# Interface replacements in a nanobody against a response regulatory domain

The nanobody covered a largely helical surface on its target, a bacterial response regulatory domain-containing protein. This surface combined a group of acidic residues, a hydrophobic stretch of helix, and a loop carrying a lysine, a tyrosine and a glutamate.

Target sequence: MAKRVLVVDDDEGIREVIQLSLESKTDWTVWTAASGKEGISIAQSKPLDLILIDVVMPEEDGIAVYKKLQDRESTRTIPVLLLTGNTDVSDQKEFMALGVDGIITKPFKYEVLAQTIAQTVGW

Starting nanobody sequence: EVQLVESGGGLVQPGGSLTLSCAASGFTFSDYDMAWYRQAPGKKRELVAYIDTDSDALYMKSVKGRFTISRDNAKNSVYLQMNSLRAEDTAVYYCAAINYAITTRYWGQGTLVTVSS

Backbone model:
């Protein structure tokens, strides 16, 4: 089950730990991006099975990045999960209404992150 | 004054063992995830082992089964037990403390591990 996953998060430590978590538990290939712009560039050039996007980022939030991915034919079909600390049910319903494939709430346990992703997207 | 002080590095032969220690002060240790990184000459820094506040651990594939990270919140310390050492484990090892809620990372000064026959 070799999956190709992009992680978009502005925090270098978080990107490193997520990559460690996924690659240590799976045979997935993980790319990381520090910004929405870098994330979109990678999504346009790599065959991806999933994009994980942190909602809160200082330059461009994850919702804005998701909308840009949806505006592009080359990337709009790639499944997207949002990472968020927001536990407000109505806010999460709004995220789902935008068409994202799921939400993973912070905090989460890194040692089971790959399993959580697979369950959320139906892998 | 935040401090992370690593110790336990040294010269060891292949197949040998070392225990690295990192003593922390200046912050609420139990609120932080802890990690060991390493950097070999001419190579990028890499995350070796990670332990969260509940003591659940992750390891890079090349060290899994040989290295064990542990923490003692009462002593404000994190440890890396390194067994079955190989030449490619030679690096400066750094302790790091990470709190994602406030986007804070602290780094130690590093301790050198040399694996050579």

Residues were numbered sequentially along each chain, not by an antibody scheme. At the start, the binder's framework residues Y37, R45 and L47 met the target helix around E16, CDR2 reached from that helix to target K109, Y110 and E111, and CDR3 lay near target D11, G13 and I14. Every structure and binding outcome described here came from computation, with nothing measured experimentally. Each design was made from, and compared with, the best sequence up to that point, called the parent sequence.

## L58H

Binder L58, in CDR2, rested against target L20, S21, Y110 and E111. Replacing it with histidine weakened predicted binding. The variant could not be placed on the target with confidence, so its contacts were unknown, but a polar ring probably suited this partly hydrophobic site less well than leucine.

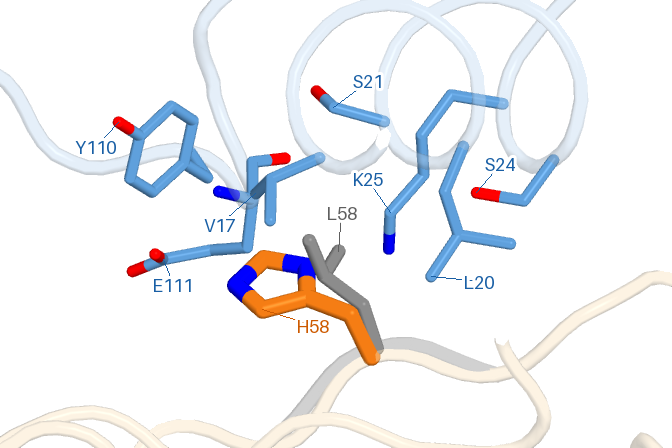
L58H laid onto the parent's pose near target L20, S21, Y110 and E111, with the old side chain gray, the new one orange and target residues blue. Here and below, any dashes link polar atoms that lie close in one sampled model; the description keeps to bonds found in a majority of the models.

## D56W

Tryptophan replaced binder D56, which formed a salt bridge with target K109 while lying against the like-charged E111. Predicted binding was weaker, and no reliable pose emerged. Any relief from repulsion was presumably outweighed by the lost charge pair or the bulk of the indole.

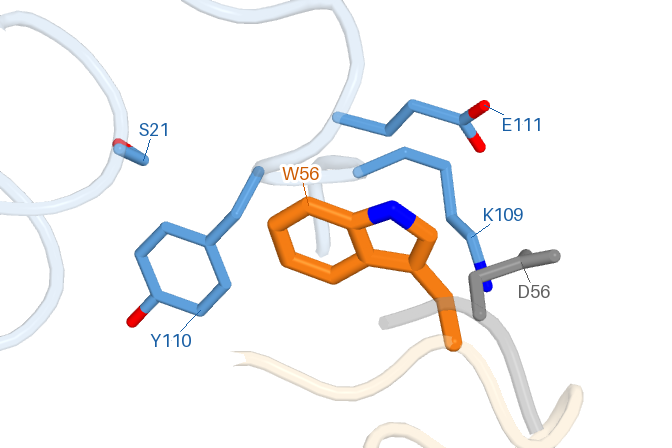
D56W with target S21, K109, Y110 and E111.

## Y100L

In CDR3, Y100 lay on target G13, I14 and Y110 and was exchanged for leucine. Predicted binding was essentially unchanged, and the parent sequence was retained. Leucine touched the same residues, while binder R105 gained a salt bridge with target E12. An aliphatic side chain could apparently cover this patch about as well as tyrosine.

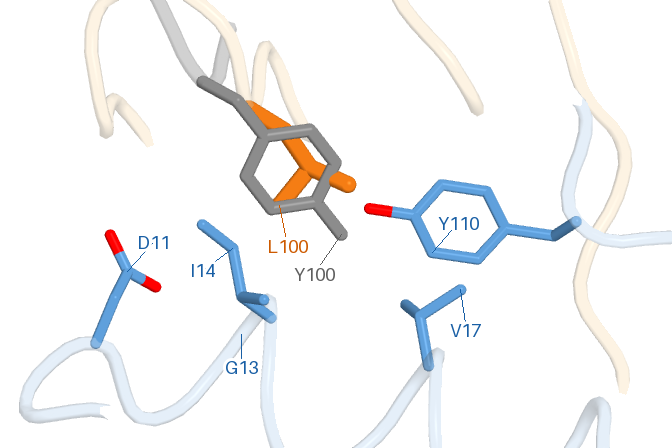
Y100L beside target G13, I14, V17 and Y110.

## L58K

This design put lysine in place of binder L58, the leucine contacting target L20, S21, Y110 and E111. The result was weaker predicted binding, with an uncertain pose. Although lysine could in principle pair with target E111, holding a charge near L20 and Y110 may have cost more than such a pair returned.

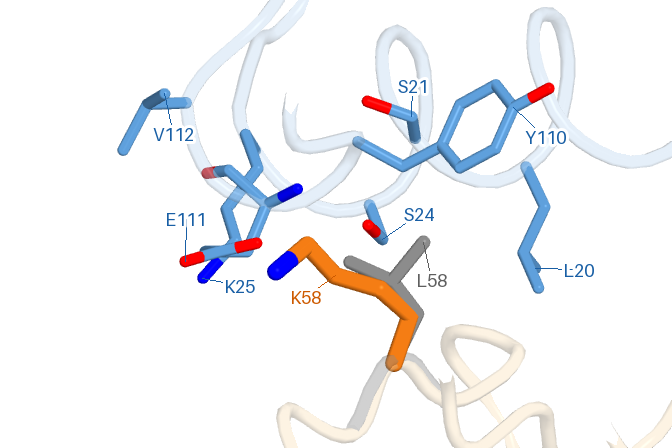
L58K superimposed on the parent's pose, with target L20, S21, Y110 and E111.

## Y50I/L58F

Two CDR2 residues changed together: Y50, which leaned on target V17 and Y110, became isoleucine, and L58, against target L20, S21, Y110 and E111, became phenylalanine. The pair weakened predicted binding and left the complex poorly defined. Both replacements could have altered the fit around target Y110, but this design alone could not apportion the loss.

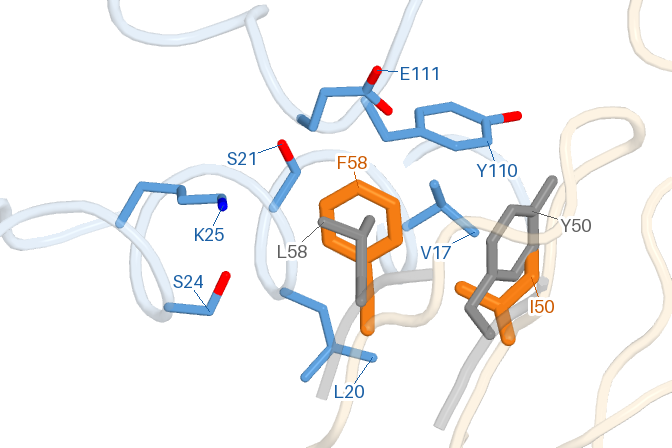
Y50I/L58F with target V17, L20, S21, Y110 and E111.

## R105H

Histidine was substituted for R105, a CDR3 residue salt-bridged to target D11. Predicted binding stayed about level, so the replacement was not carried forward. Histidine only grazed D11, suggesting that the original bridge contributed little in this background.

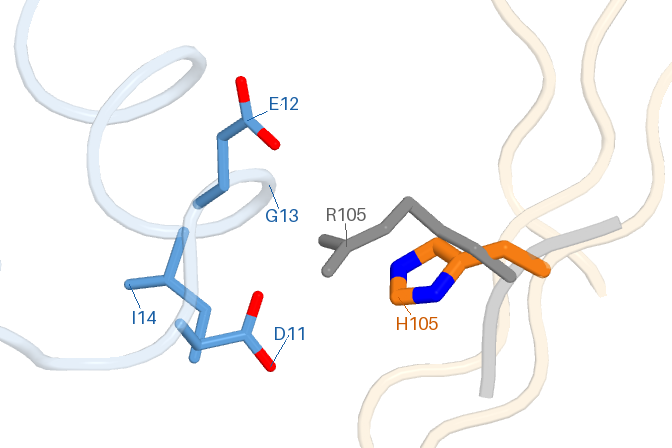
R105H near target D11, E12, G13 and I14.

## D54I

Binder D54, one of the CDR2 aspartates paired with target K109, was changed to isoleucine. Binding was predicted to be weaker. No dependable pose was obtained, although removing a carboxylate from beside the lysine offered a plausible explanation.

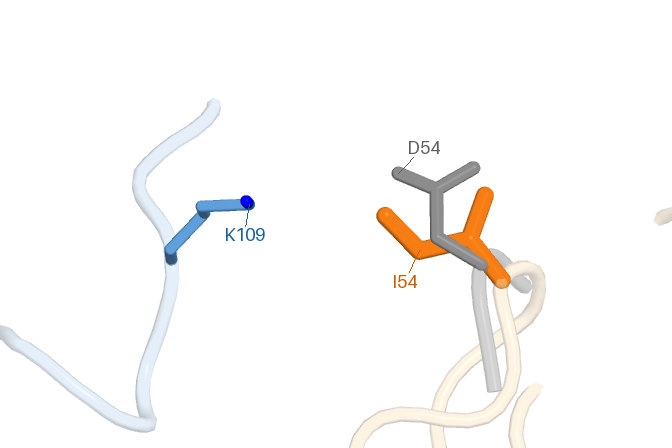
D54I in the binder, with target K109.

## T103R

T103 in CDR3 made only glancing contact with target D11 and was replaced by arginine. Predicted binding became stronger, and this design became the parent sequence. R103 formed a salt bridge with D11, probably because its long, positively charged side chain could reach an acidic loop that threonine scarcely engaged.

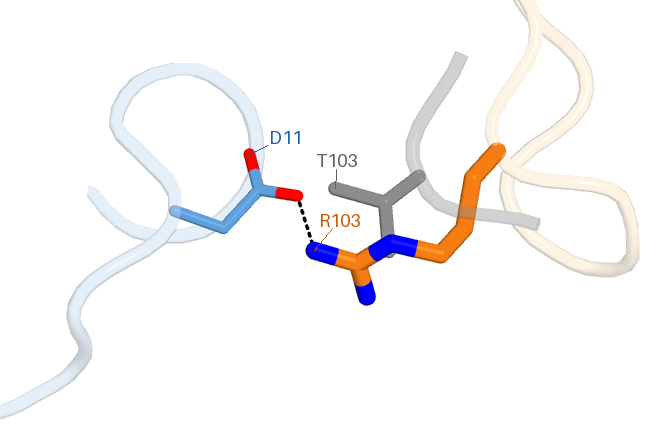
T103R with target D11.

## Y59H

Binder Y59, which just brushed target L20 and S24, was changed to histidine. This strengthened predicted binding, and Y59H joined T103R in the parent sequence. Histidine made the same marginal contacts, while binder K61 settled against target S24. The effect may have been indirect, since the contacts at position 59 did not explain it.

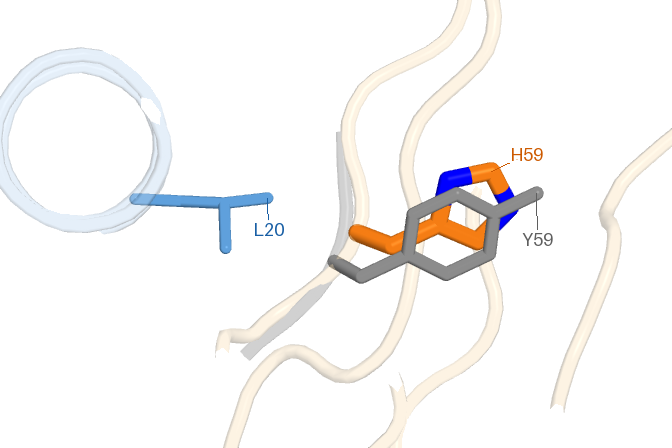
Y59H with target L20.

## Y50K

Lysine took the place of binder Y50, whose ring lay against target V17 and Y110. Predicted binding was far weaker, and the nanobody had no well-defined placement. The likely cause was the exchange of a broad aromatic surface for a charge beside nonpolar groups.

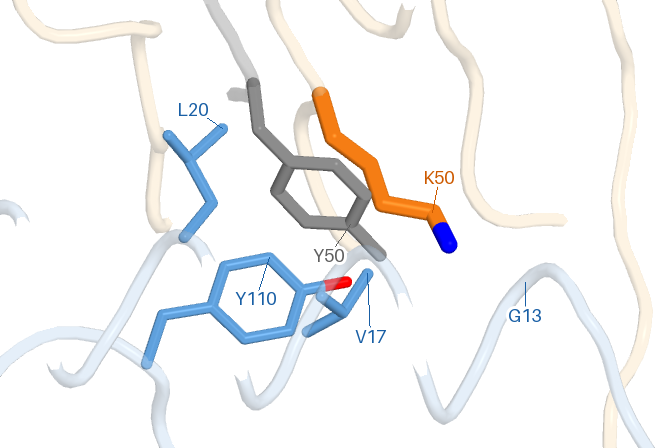
Y50K among target G13, V17, L20 and Y110.

## Y50I

The same binder tyrosine, in contact with target V17 and Y110, was next changed to isoleucine with L58 left intact. The design showed weaker predicted binding. Isoleucine still touched both residues, and binder D33 gained a hydrogen bond to target Y110, but binder D56 no longer rested on target E111. Taken with Y50K, this suggested that hydrophobicity preserved part of the interaction, while the tyrosine ring fitted better.

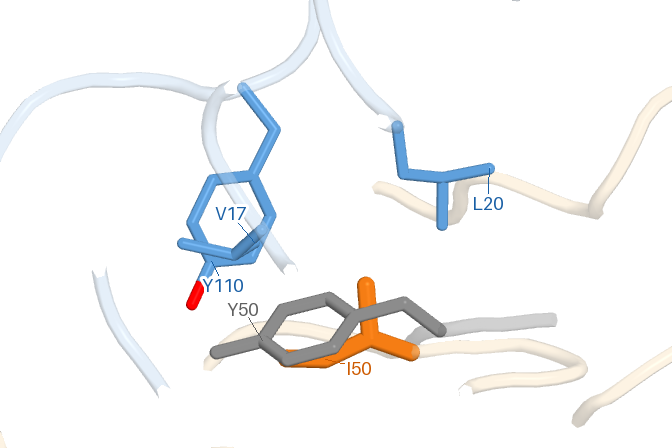
Y50I with target V17, L20 and Y110.

## L58V

Binder L58 was shortened to valine at its site against target L20, S21, Y110 and E111. Much weaker predicted binding followed, without a trustworthy pose. Because valine is also nonpolar, hydrophobicity alone seemed insufficient here, and leucine's reach and branching probably mattered.

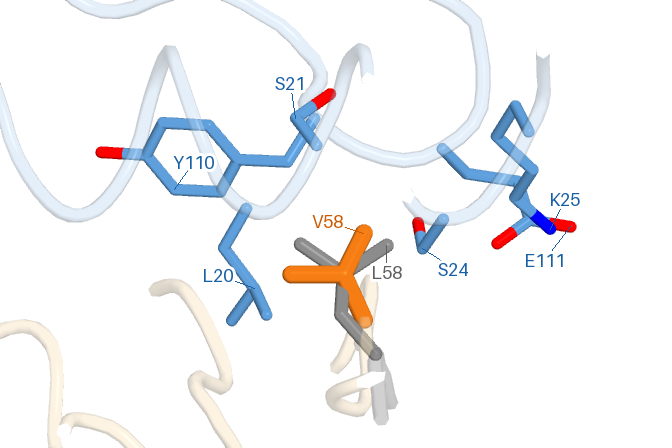
L58V with target L20, S21, Y110 and E111.

## D54L

Leucine replaced binder D54, a salt-bridge partner of target K109. Relative to the parent sequence, predicted binding was weaker. Leucine made little contact with the lysine and could not pair with its charge. The agreement with D54I pointed to the missing carboxylate more than to the shape of either replacement.

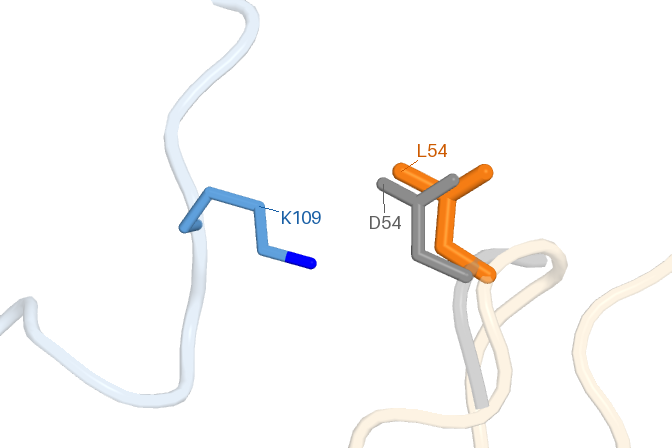
D54L in the binder, with target K109.

## Y100F

In the parent sequence, binder Y100 now hydrogen-bonded to the backbone of target G13 and lay across G13, I14, V17 and Y110. Changing it to phenylalanine gave stronger predicted binding, and the replacement was kept. The ring retained its packing without the hydrogen bond. Elsewhere, binder K64 gained a hydrogen bond to the backbone of target S24, and binder R105 a salt bridge with target E12. Since leucine had only matched tyrosine, the patch appeared to favor an aromatic ring free of a hydroxyl that might be costly to bury.

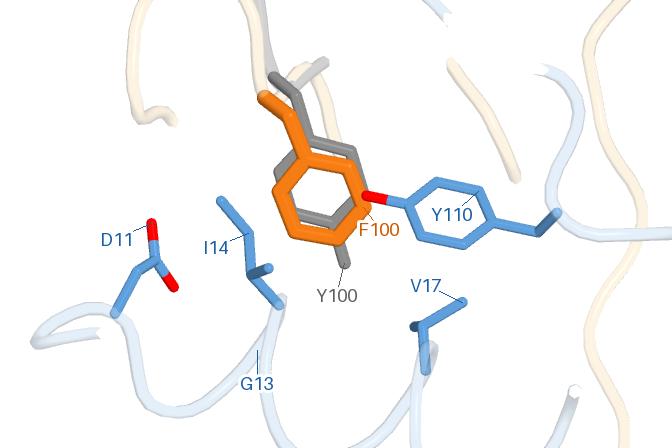
Y100F beside target G13, I14, V17 and Y110.

## H59Y/I98S

This design returned binder H59, in slight contact with target L20 and S24, to tyrosine, and introduced serine at CDR3 residue I98, which had no consistent target contact. Predicted binding was stronger, and both replacements entered the parent sequence. Y59 remained peripheral, S98 found no stable partner on the target, and binder K64 lost its hydrogen bond to target S24. These contacts did not account for the gain. Serine might have influenced the conformation of CDR3, but it was never tested alone.

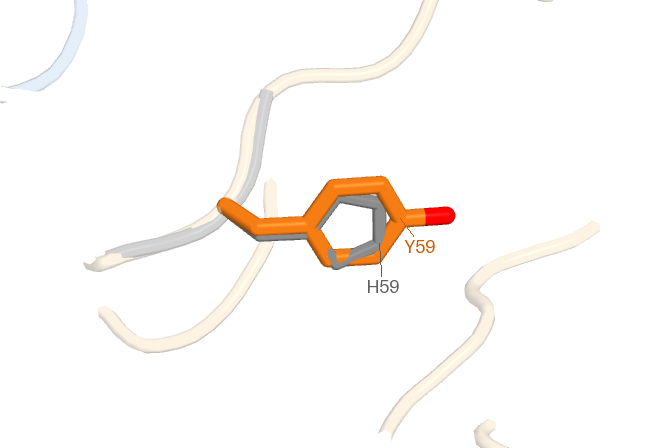
H59Y, with no target residue near enough to be drawn.

## R103Y

Binder R103, by now salt-bridged to target D10 and hydrogen-bonded to the backbone of target V56, was exchanged for tyrosine. Predicted binding weakened sharply. Tyrosine kept neither interaction and merely skimmed target D11. As with threonine, a neutral side chain seemed a poor match for this acidic region.

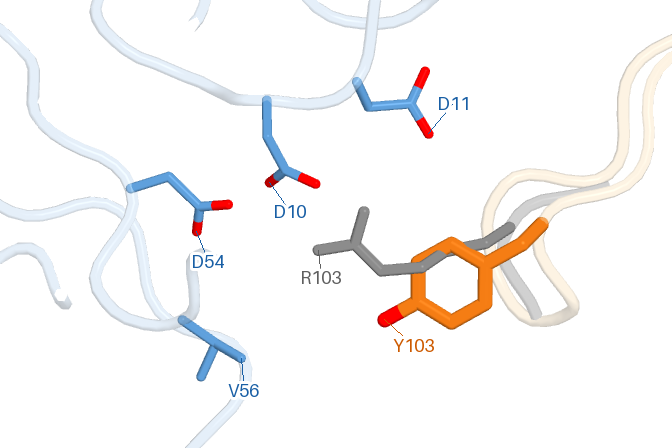
R103Y with target D10, D11, D54 and V56.

## L58T

Threonine was introduced at binder L58, which still contacted target L20, S21, Y110 and E111. The variant was predicted to bind far more weakly. Threonine reached only L20, consistent with the inference from valine that a short, β-branched side chain could not span the gap between the target's helix and loop.

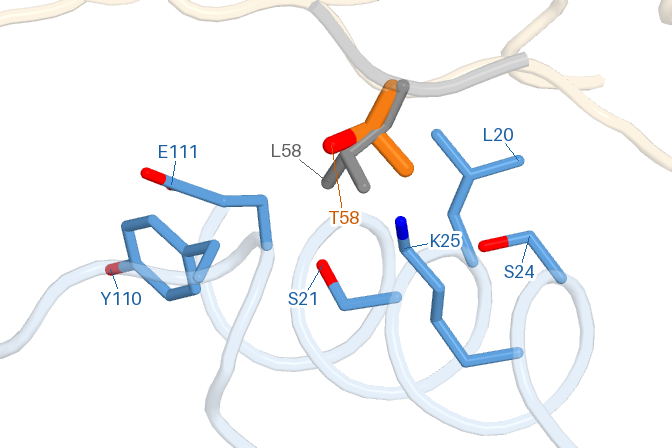
L58T with target L20, S21, Y110 and E111.

## Y59P/F100Y

Proline replaced binder Y59, at the fringe of target L20 and S24, while binder F100, lying on target G13, I14, V17 and Y110, reverted to tyrosine. Together they made predicted binding far weaker, and neither was kept. The pose could not be established with confidence. The reversion undid an earlier gain and proline may have distorted the CDR2 backbone, but their shares could not be separated.

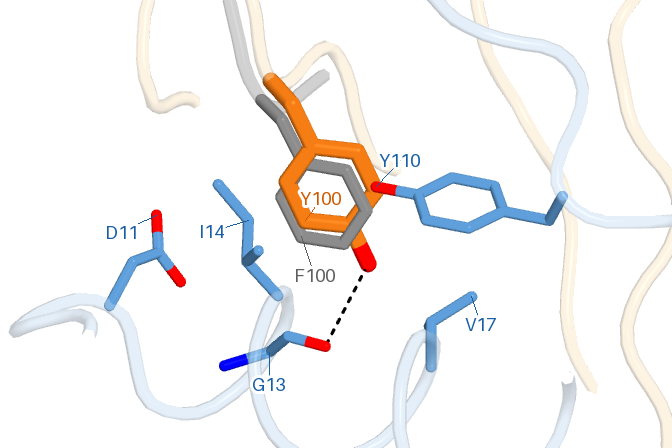
F100Y with target G13, I14, V17 and Y110.

## I98S/Y100F/T103R and the preferences of the target

The best design overall came from the H59Y/I98S step. With position 59 restored, it differed from the start by I98S/Y100F/T103R. Its predicted binding was far stronger than that of the starting nanobody, and its interface was modelled with confidence.

Final nanobody sequence: EVQLVESGGGLVQPGGSLTLSCAASGFTFSDYDMAWYRQAPGKKRELVAYIDTDSDALYMKSVKGRFTISRDNAKNSVYLQMNSLRAEDTAVYYCAASNFAIRTRYWGQGTLVTVSS

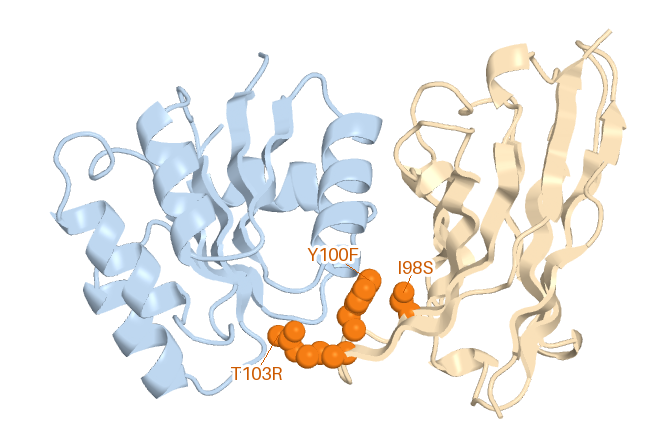
The whole final complex, with the target pale blue, the binder pale orange and the side chains of I98S/Y100F/T103R as orange spheres.

The predictions favored closely fitted nonpolar contacts flanked by complementary charges. Against target I14, V17, L20 and Y110, the preferred binder residues were tyrosine at 50, leucine at 58 and phenylalanine at 100. Arginine at binder position 103 suited the acidic loop around target D10 and D11, while binder aspartates at 54 and 56, accompanied by D52, paired with target K109. Binder R105 finally bridged to target E12 and E16, although histidine had been tolerated there earlier. Binder Y37, R45, L47, D52 and K61 made contacts but were never varied, and the separate value of S98 remained unresolved.

Within the binder, the predictions argued against short or polar side chains at 58, lysine or isoleucine at 50, hydrophobic replacements for D54 or D56, and loss of the positive charge at 103. Less certainly, they also disfavored proline at 59.